The target, tRNA(fMet)-specific endonuclease VapC from Thermaceae, poses a problem of mixed chemistry: its site combines nonpolar helical surface, charged side chains and aspartate-rich loops. A binder must cover the greasy parts while compensating any polar groups it takes out of water. Here, nanobody variants are compared in turn with the best design so far, the incumbent. All structures and binding effects are computed predictions, with no experimental measurement behind them.

Target sequence: MKIVLDTNVLIAALLKKGKAYRLVVTFGLEKERFEIVTAIEQLNELKRVLREKFPGVLSPQEIGHFISLFRQAAILVRPTQGVKASPDPDDDIILAIAVASKADYLVSGDKNHLLQLKKINSTKIVSLSWLLKKIAPYGR

Starting nanobody: EVQLVESGGGLVQPGRSLTLSCAASGFTVSLYFMGWYRQAPGKQRELVAAILDVFTYYADSVKGRFTISRDNAKNSIYLQMNSLRPEDTALYYCAASYSGKAKLYWGQGTQVTVSS

The predicted pose of the binder on its target:
């Protein structure tokens, strides 16, 4: 099962040990319940956002450590060019990763435009809570 | 043209409360990262609280005392500041960006002064 994680879900996982942390770190990285798909473009964006929006929350060493772990565990793809299925052009990279990898799911954290699309090609766009219930119906 | 306008700052005694408001124009707050930052004299600007989608963040120094909220109908965010302390004295800024983007749009700031 291949899953693309919205950049906001990755950020939330690093900020608090909540549902995003359980999906990304506990079930994705540690328990390997699914295959994470990403691209260098997403990892670079994640690093910039953590540095610029969340100064002093994570050290450069902590950011680098997470990026290294995430990159080692994830499948890297080249995003498909020309994907424009959202009014927010920043969603284009996440959608392009999903298209390129033929991911089963793209996980978004809220009711933003991504969830309203419901799918792109064969990739289903789902909420964080929905996917957690699918992969860990008993909380484990 | 993105504009952010803060209001609600002032001089208050320790232990009192204030509510800061940030009215946004040129974008929809429900689709953006929104945050409250503060800068005390001689210090670097620090993140105080943020909304990112359905996720909230609070700095450890304000956790349990401050609450960030969003009102999509008024295109605004708020910072409820309870149990104010002298160390909360700072210029408070509202900031926003598109989800996943690093670039921040900043308001002009509103002064909060907590002194006895």
């Amino acid at each position: 099962m291949k899953i693309v994680l919205d950049t906001n879900v990755l950020i939330a996982a690093l900020l608090k040990k909540g549902k995003a942390y359980r999906l990304v770190v506990t079930f994705g990285l540690e328990k390997e319940r699914f295959e994470i798909v990403t691209a260098i473009e997403q990892l670079n964006e994640l690093k910039r956002v953590l540095r610029e929006k969340f100064p002093g929350v994570l050290s450069p060493q902590e950011i680098g450590h997470f990026i290294s772990l995430f990159r080692q565990a994830a499948i890297l793809v080249r995003p498909t060019q020309g994907v424009k299925a959202s009014p927010d052009p920043d969603d284009d990279i996440i959608l392009a990763i999903a298209v390129a990898s033929k991911a089963d799911y793209l996980v978004s954290g809220d009711k933003n435009h991504l969830l309203q699309l419901k799918k792109i090609n064969s990739t289903k766009i789902v909420s964080l809570s929905w996917l957690l219930k699918k992969i860990a119906p008993y909380g484990r | 043209e993105v504009q952010l306008v803060e209001s609600g700052g002032g001089l208050v005694q320790p232990g009192r409360s204030l509510t800061l408001s940030c009215a946004a124009s040129g974008f929809t707050v429900s689709l953006y990262f929104m945050g409250w930052y503060r800068q005390a004299p001689g210090k670097q600007r620090e993140l105080v609280a943020a909304i990112l989608d359905v996720f909230t963040y609070y700095a450890d120094s304000v956790k349990g005392r401050f609450t960030i909220s969003r009102d999509n109908a008024k295109n605004s965010i708020y910072l409820q500041m309870n149990s104010l302390r002298p160390e909360d004295t700072a210029l408070y800024y509202c900031a926003a960006s598109y989800s996943g983007k690093a670039k921040l749009y900043w308001g002009q700031g509103t002064q909060v002064t907590v002194s006895s």

Numbering is sequential along each chain, and residues belong to the binder unless marked as the target's.

## Round 1

Can I order isoleucine in place of Phe33 and tyrosine in place of Asp53 without losing binding?

Result: No, predicted binding drops sharply. Phe33 rests against target Lys53 and Phe54, and Asp53 against target Asn8 and Asp110. The variant cannot be placed reliably, and neither mutation can be blamed alone.

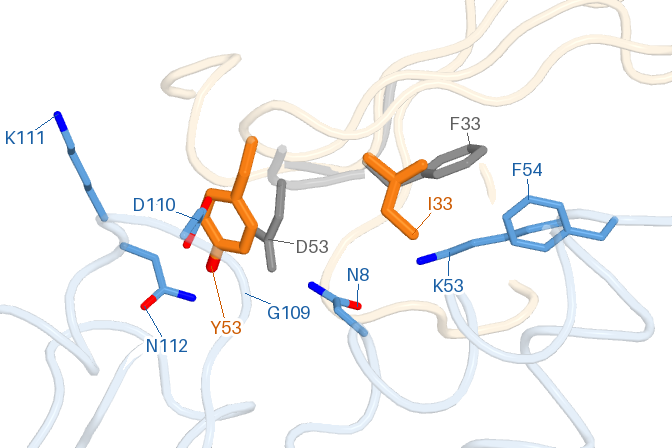
Isoleucine 33 and tyrosine 53 are overlaid on the incumbent's pose near target Asn8, Lys53 and Asp110, with old side chains gray, new ones orange and target residues blue. These views use one predicted model apiece and draw its polar contacts as dashes; the text counts only contacts that most of the models share.

## Round 2

Does alanine in place of Asp53, with leucine in place of Phe55, help or harm binding?

Result: It harms predicted binding greatly, leaving no dependable pose. Alanine removes a negative charge near target Asp6 and Asp110, but any relief may be outweighed by trimming both side chains, including the ring against target Ala12, Ala20 and Leu128.

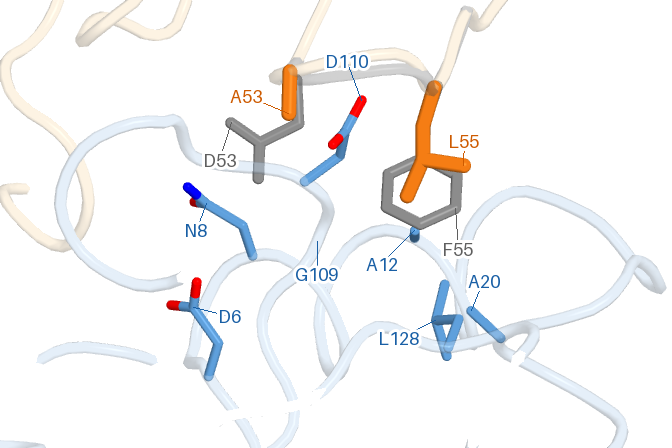
Alanine 53 and leucine 55 appear with target Asp6, Ala12 and Asp110.

## Round 3

Do serine in place of Leu52 and aspartate in place of Val54 make a weaker or stronger partner?

Result: Stronger, by prediction, and both carry forward. In CDR2, Ser52 gives up leucine's contacts with target Asn8 and Ile11. Where valine touched target Asp110, Asp54 hydrogen-bonds to target Asn8 and the target's Gly109 backbone. Phe55 also trades target Leu128 for target Ile11 and Leu15. The new bonds plausibly help, though neither mutation is isolated.

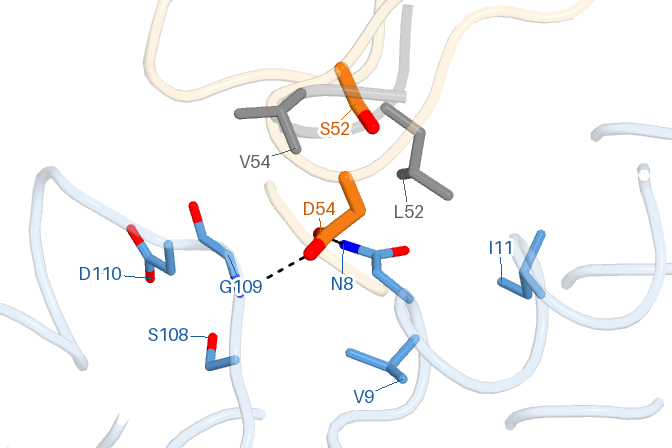
Serine 52 and aspartate 54 appear with target Asn8, Ile11 and Gly109.

## Round 4

Does binding survive glutamine in place of Tyr98?

Result: Yes, predicted binding is about the same, and the incumbent stays. This CDR3 tyrosine leans on target Asp88, whereas glutamine only grazes target Lys53. That lysine also loses Tyr37's packing and Ser97's hydrogen bond, so the contacts do not explain the tolerance.

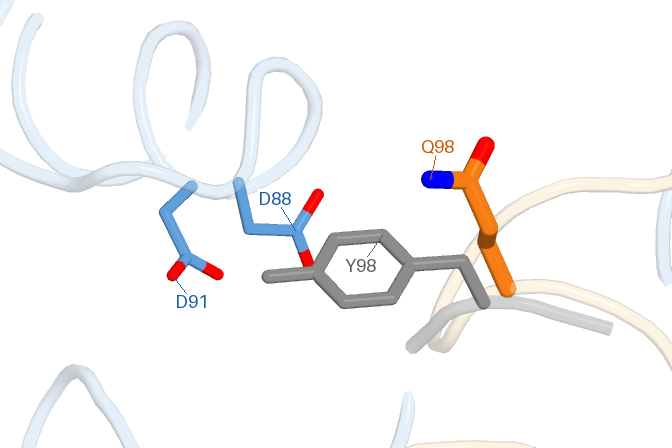
Glutamine 98 appears with target Asp88 and Asp91.

## Round 5

Can I order lysine in place of Asp54 without losing binding?

Result: No, binding is expected to drop. Lysine still touches target Asn8 and Gly109 but hydrogen-bonds to neither. Specific polar fit seems to matter more here than bringing positive charge to an acidic neighborhood.

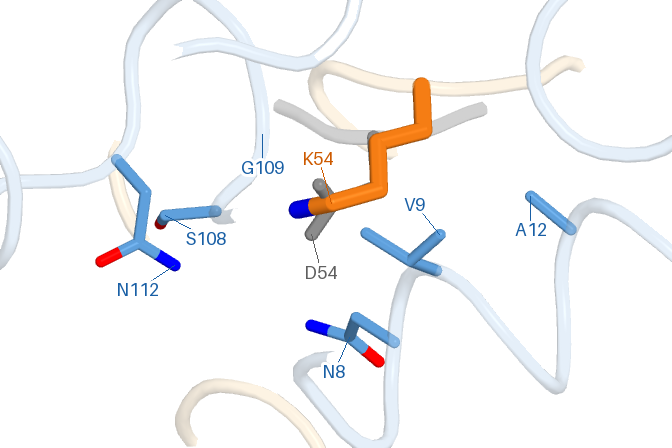
Lysine 54 appears with target Asn8 and Gly109.

## Round 6

Do isoleucine in place of Leu31, leucine in place of Phe33 and glycine in place of Asp54 help or harm?

Result: They harm predicted binding severely, and no credible complex emerges. In CDR1, Leu31 meets target Asn112, and Phe33 meets target Lys53 and Phe54. Reshaping both while removing Asp54's carboxylate may loosen two loops at once.

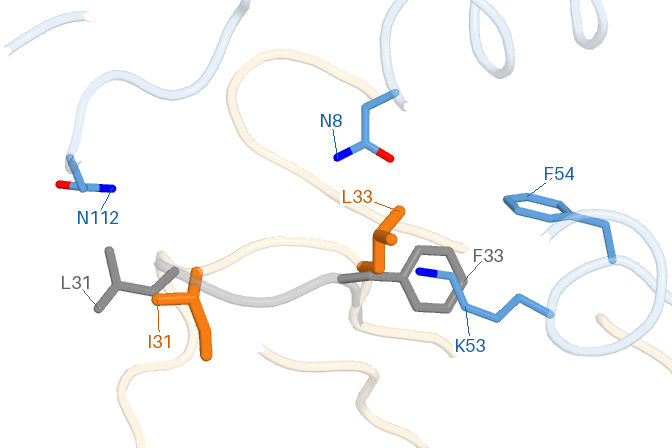
Isoleucine 31 and leucine 33 are overlaid on the incumbent's pose near target Lys53, Phe54 and Asn112.

## Round 7

Is the binder weaker or stronger with lysine in place of Asp54, methionine in place of Phe55 and histidine in place of Ser97?

Result: Much weaker, by prediction, with its placement uncertain. Lys54 is already unfavorable alone. Losing Phe55's ring against target Ile11, Ala12 and Leu15, or Ser97's hydrogen bond to target Lys53, may add to the cost.

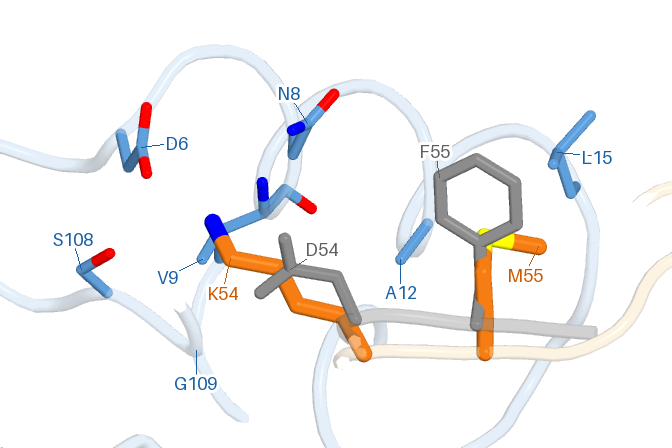
Lysine 54 and methionine 55 are overlaid on the incumbent's pose near target Asn8, Leu15 and Gly109.

## Round 8

Does binding survive aspartate in place of Phe33?

Result: Yes, and it is predicted to improve, so Asp33 joins the incumbent. The ring simply lay against target Lys53 and Phe54. Aspartate forms a salt bridge with that lysine and a hydrogen bond with target Asn8, suggesting that this spot rewards pairing polar groups over covering them. Asp53 also gains a hydrogen bond to the target's Lys111 backbone.

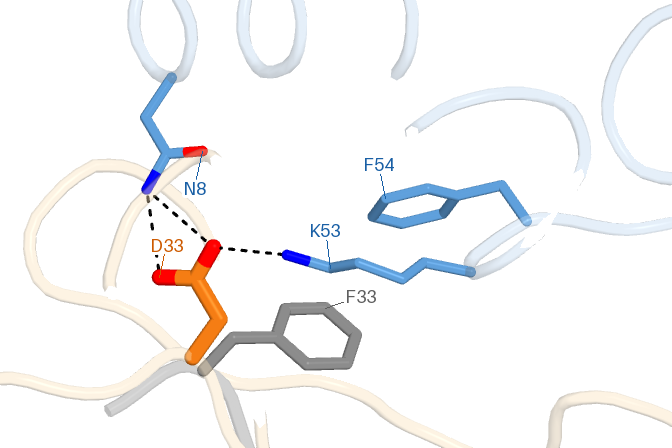
Aspartate 33 appears with target Asn8, Lys53 and Phe54.

## Round 9

Can I order glycine in place of Ser97 and asparagine in place of Lys101 without losing binding?

Result: No, computed binding falls steeply, with no trustworthy pose. Ser97 hydrogen-bonds to target Lys53, and Lys101 forms salt bridges with target Glu45 and Asp91. Removing both the hydroxyl and the charge probably unmoors CDR3.

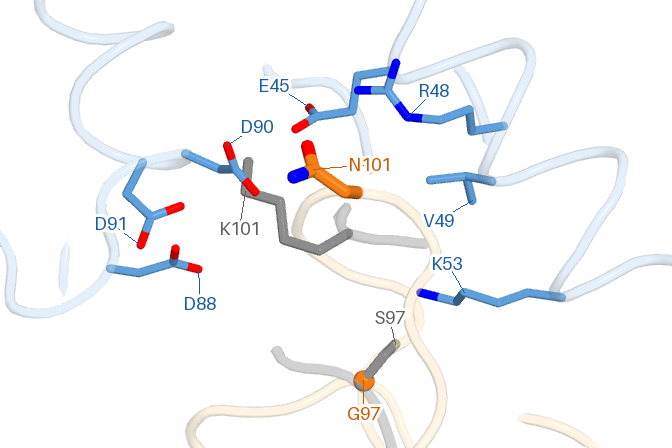
Glycine 97 and asparagine 101 are overlaid on the incumbent's pose near target Glu45, Lys53 and Asp91.

## Round 10

Does asparagine in place of both Asp53 and Ala102 help or harm?

Result: It harms modelled binding greatly and leaves the pose unresolved. Asp53 bonds to the target's Lys111 backbone despite the like charge of target Asp110. Ala102 nestles against target Arg48, Val49 and Glu52, where asparagine might be too large, though either mutation could be responsible.

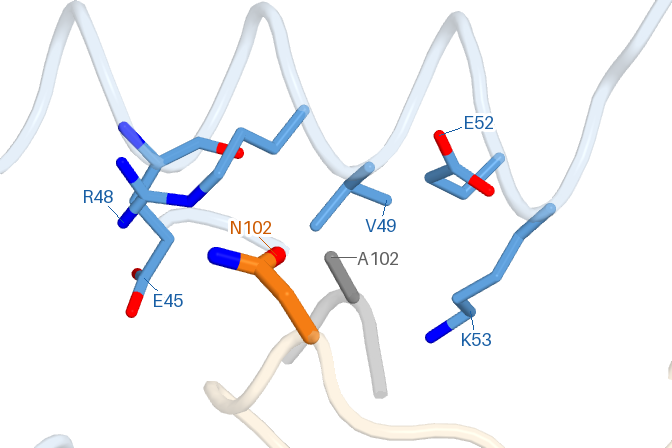
Asparagine 102 is overlaid on the incumbent's pose near target Arg48, Val49 and Glu52.

## Round 11

Does lysine in place of Phe55 make a weaker or stronger partner?

Result: Far weaker, by prediction, without a reliable placement. Phe55 covers target Asn8, Ile11, Ala12, Leu15 and Phe54. This mostly nonpolar patch presumably offers little compensation for stripping water from a charged amine.

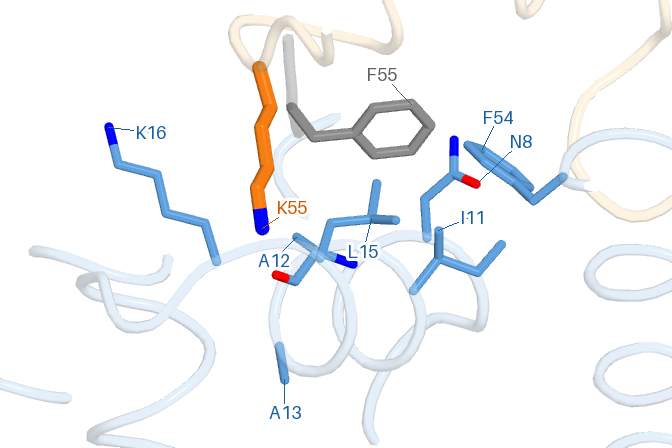
Lysine 55 is overlaid on the incumbent's pose near target Ile11, Ala12 and Leu15.

## Round 12

Does binding survive tyrosine in place of Asp54?

Result: No, it is predicted to weaken greatly. Tyrosine keeps aspartate's contacts with target Asn8 and Gly109, reaches target Val9 and bonds to the target's Ser108 backbone. However, Asp53 loses target Asp110 and Lys111. The ring may displace its neighbor, but the contacts do not explain so large a loss.

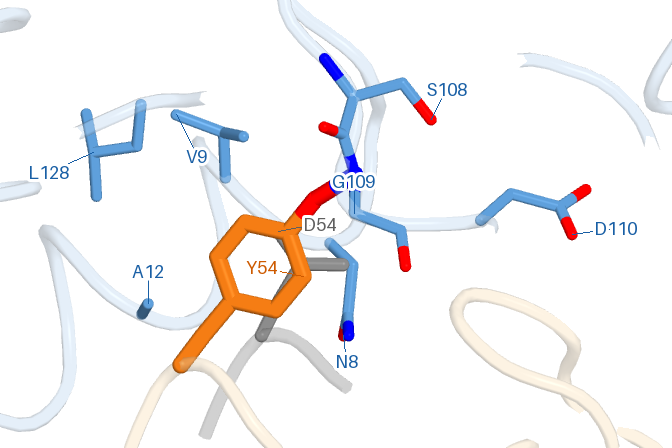
Tyrosine 54 appears with target Val9, Ser108 and Gly109.

## Round 13

Can I order leucine in place of Asp53, aspartate in place of Tyr98 and tryptophan in place of Leu104 without losing binding?

Result: No, a large drop is expected, and the geometry is uncertain. Asp98 could repel tyrosine's partners, target Asp88 and Asp91. Leucine brings a nonpolar group toward target Asp110, and tryptophan may crowd target Lys53, which Leu104 touches.

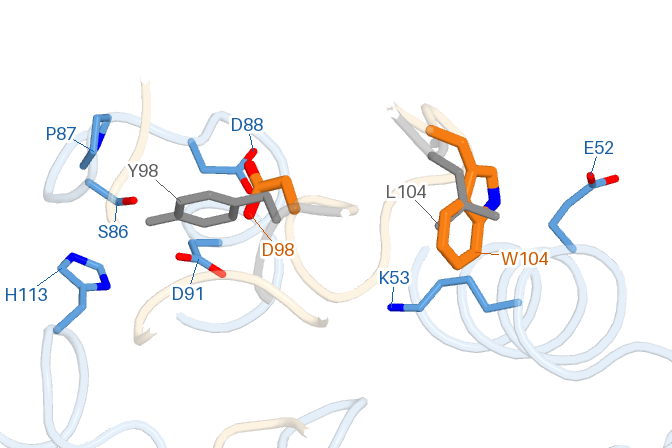
Aspartate 98 and tryptophan 104 are overlaid on the incumbent's pose near target Lys53, Asp88 and Asp91.

## Round 14

Do glutamate in place of Asp53, glutamate in place of Ser99 and arginine in place of Ala102 help or harm?

Result: They harm predicted binding severely, giving no convincing pose. Each lengthens a side chain already in contact: Asp53 with target Asp110, Ser99 with target Asn8, and Ala102 with target Arg48. Crowding and charge repulsion are both plausible.

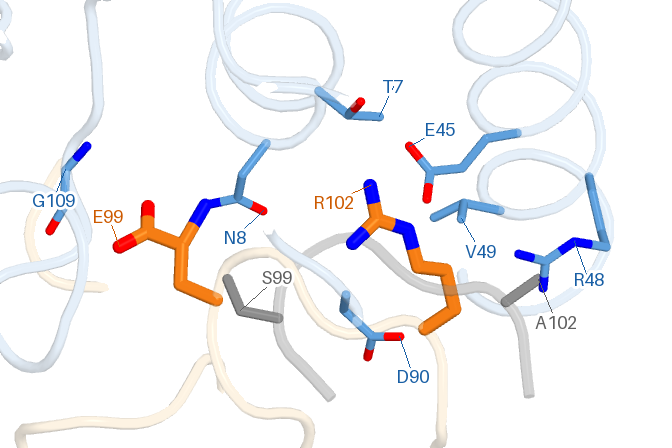
Glutamate 99 and arginine 102 appear with target Asn8, Arg48 and Val49.

## Round 15

Is the binder weaker or stronger with leucine in place of Phe55 and phenylalanine in place of Tyr57?

Result: Much weaker, as modelled, with no settled pose. These conservative mutations remove a ring from the nonpolar patch and a hydroxyl from the residue touching target Leu15 and Val57. Leu55 also features in round 2, making it a suspect, but it is not tested alone.

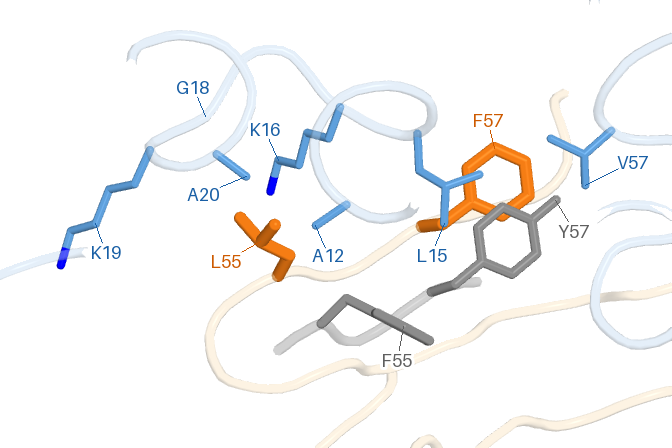
Leucine 55 and phenylalanine 57 appear with target Ala12, Leu15 and Val57.

## Round 16

Does binding survive proline in place of Ser99 and leucine in place of Lys101?

Result: No, predicted binding weakens sharply. Proline touches target Asn8 without serine's hydrogen bond. Leucine keeps the backbone bond to target Lys53 and still meets target Asp90, but loses the salt bridges to target Glu45 and Asp91. Packing apparently cannot replace these polar links.

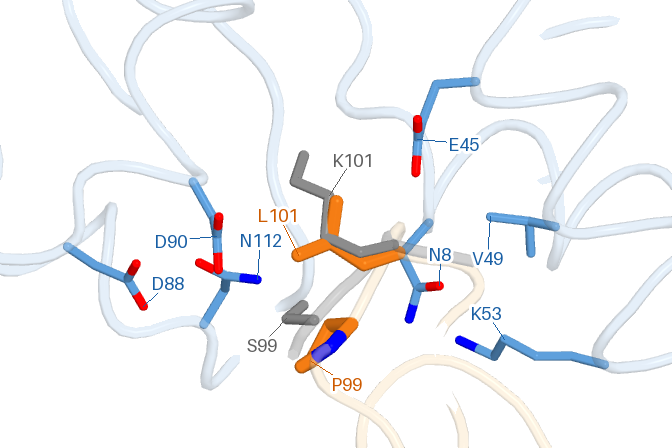
Proline 99 and leucine 101 appear with target Asn8, Glu45 and Asp90.

## Round 17

Can I order threonine in place of Asp54 and aspartate in place of Leu104 without losing binding?

Result: No, computed binding falls heavily, and the pose is unreliable. Branched threonine may fit poorly where Asp54 meets target Asn8 and Gly109. Aspartate replaces leucine's nonpolar contact with target Lys53, and any charge attraction evidently fails to rescue the pair.

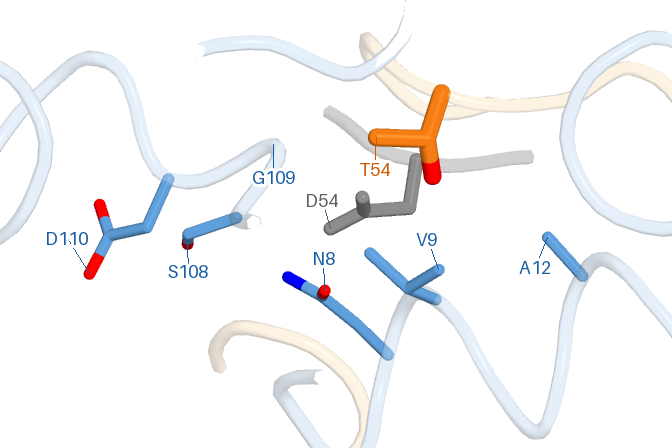
Threonine 54 is overlaid on the incumbent's pose near target Asn8 and Gly109.

## Round 18

Do histidine in place of Leu31, methionine in place of Ala50 and phenylalanine in place of Ser52 help or harm?

Result: They help predicted binding, and all are kept. His31 retains leucine's contact with target Asn112. Ala50 only brushed target Phe54, whereas methionine lies against it and target Lys53. Ser52 scarcely reached target Asn8, whereas phenylalanine covers it along with target Ile11, Ala12, Leu15 and Phe54. Fuller nonpolar packing probably contributes, though the credit cannot be divided.

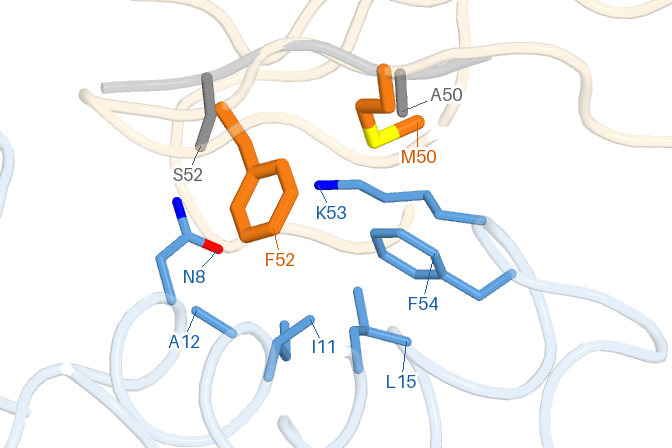
Methionine 50 and phenylalanine 52 appear with target Ile11, Leu15, Lys53 and Phe54.

## What the target wants

The best design combines His31, Asp33, Met50, Phe52 and Asp54. Its interface is confidently modelled, and it is predicted to bind far better than the start.

Final sequence: EVQLVESGGGLVQPGRSLTLSCAASGFTVSHYDMGWYRQAPGKQRELVAMIFDDFTYYADSVKGRFTISRDNAKNSIYLQMNSLRPEDTALYYCAASYSGKAKLYWGQGTQVTVSS

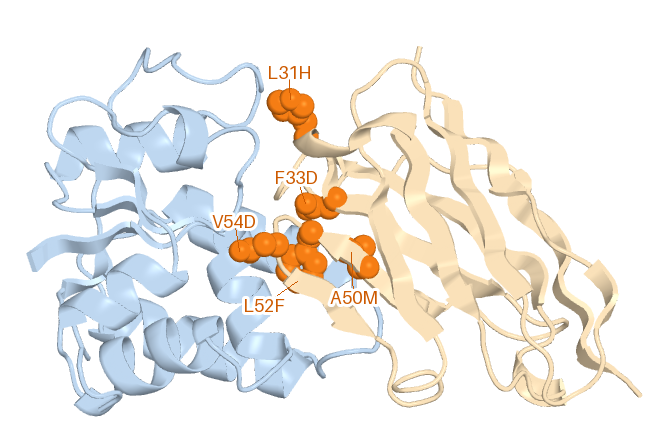
The final complex shows the target in pale blue, the binder in pale orange and side chains differing from the start as orange spheres.

The predictions favor large nonpolar or aromatic side chains, Met50, Phe52, Phe55 and Tyr57, over the patch around target Ala12, Leu15 and Phe54. Beside it they favor compact polar partners: Asp33 between target Asn8 and Lys53, Ser97 and Ser99 serving the same pair, and Asp54 at target Gly109. Lys101 supplies positive charge to target Glu45 and Asp91, while small Ala102 fits against the helix. Single mutations support the choices at 33, 54 and 55; the rest are inferred from contacts and combinations. Position 98 tolerates glutamine.

The predictions argue against lysine at 55, lysine or tyrosine at 54, and combinations that strip CDR3's polar links or enlarge Ala102. They also counsel caution with Asp53: despite its acidic neighbors on the target, every variant replacing it fares far worse, although each carries other mutations too.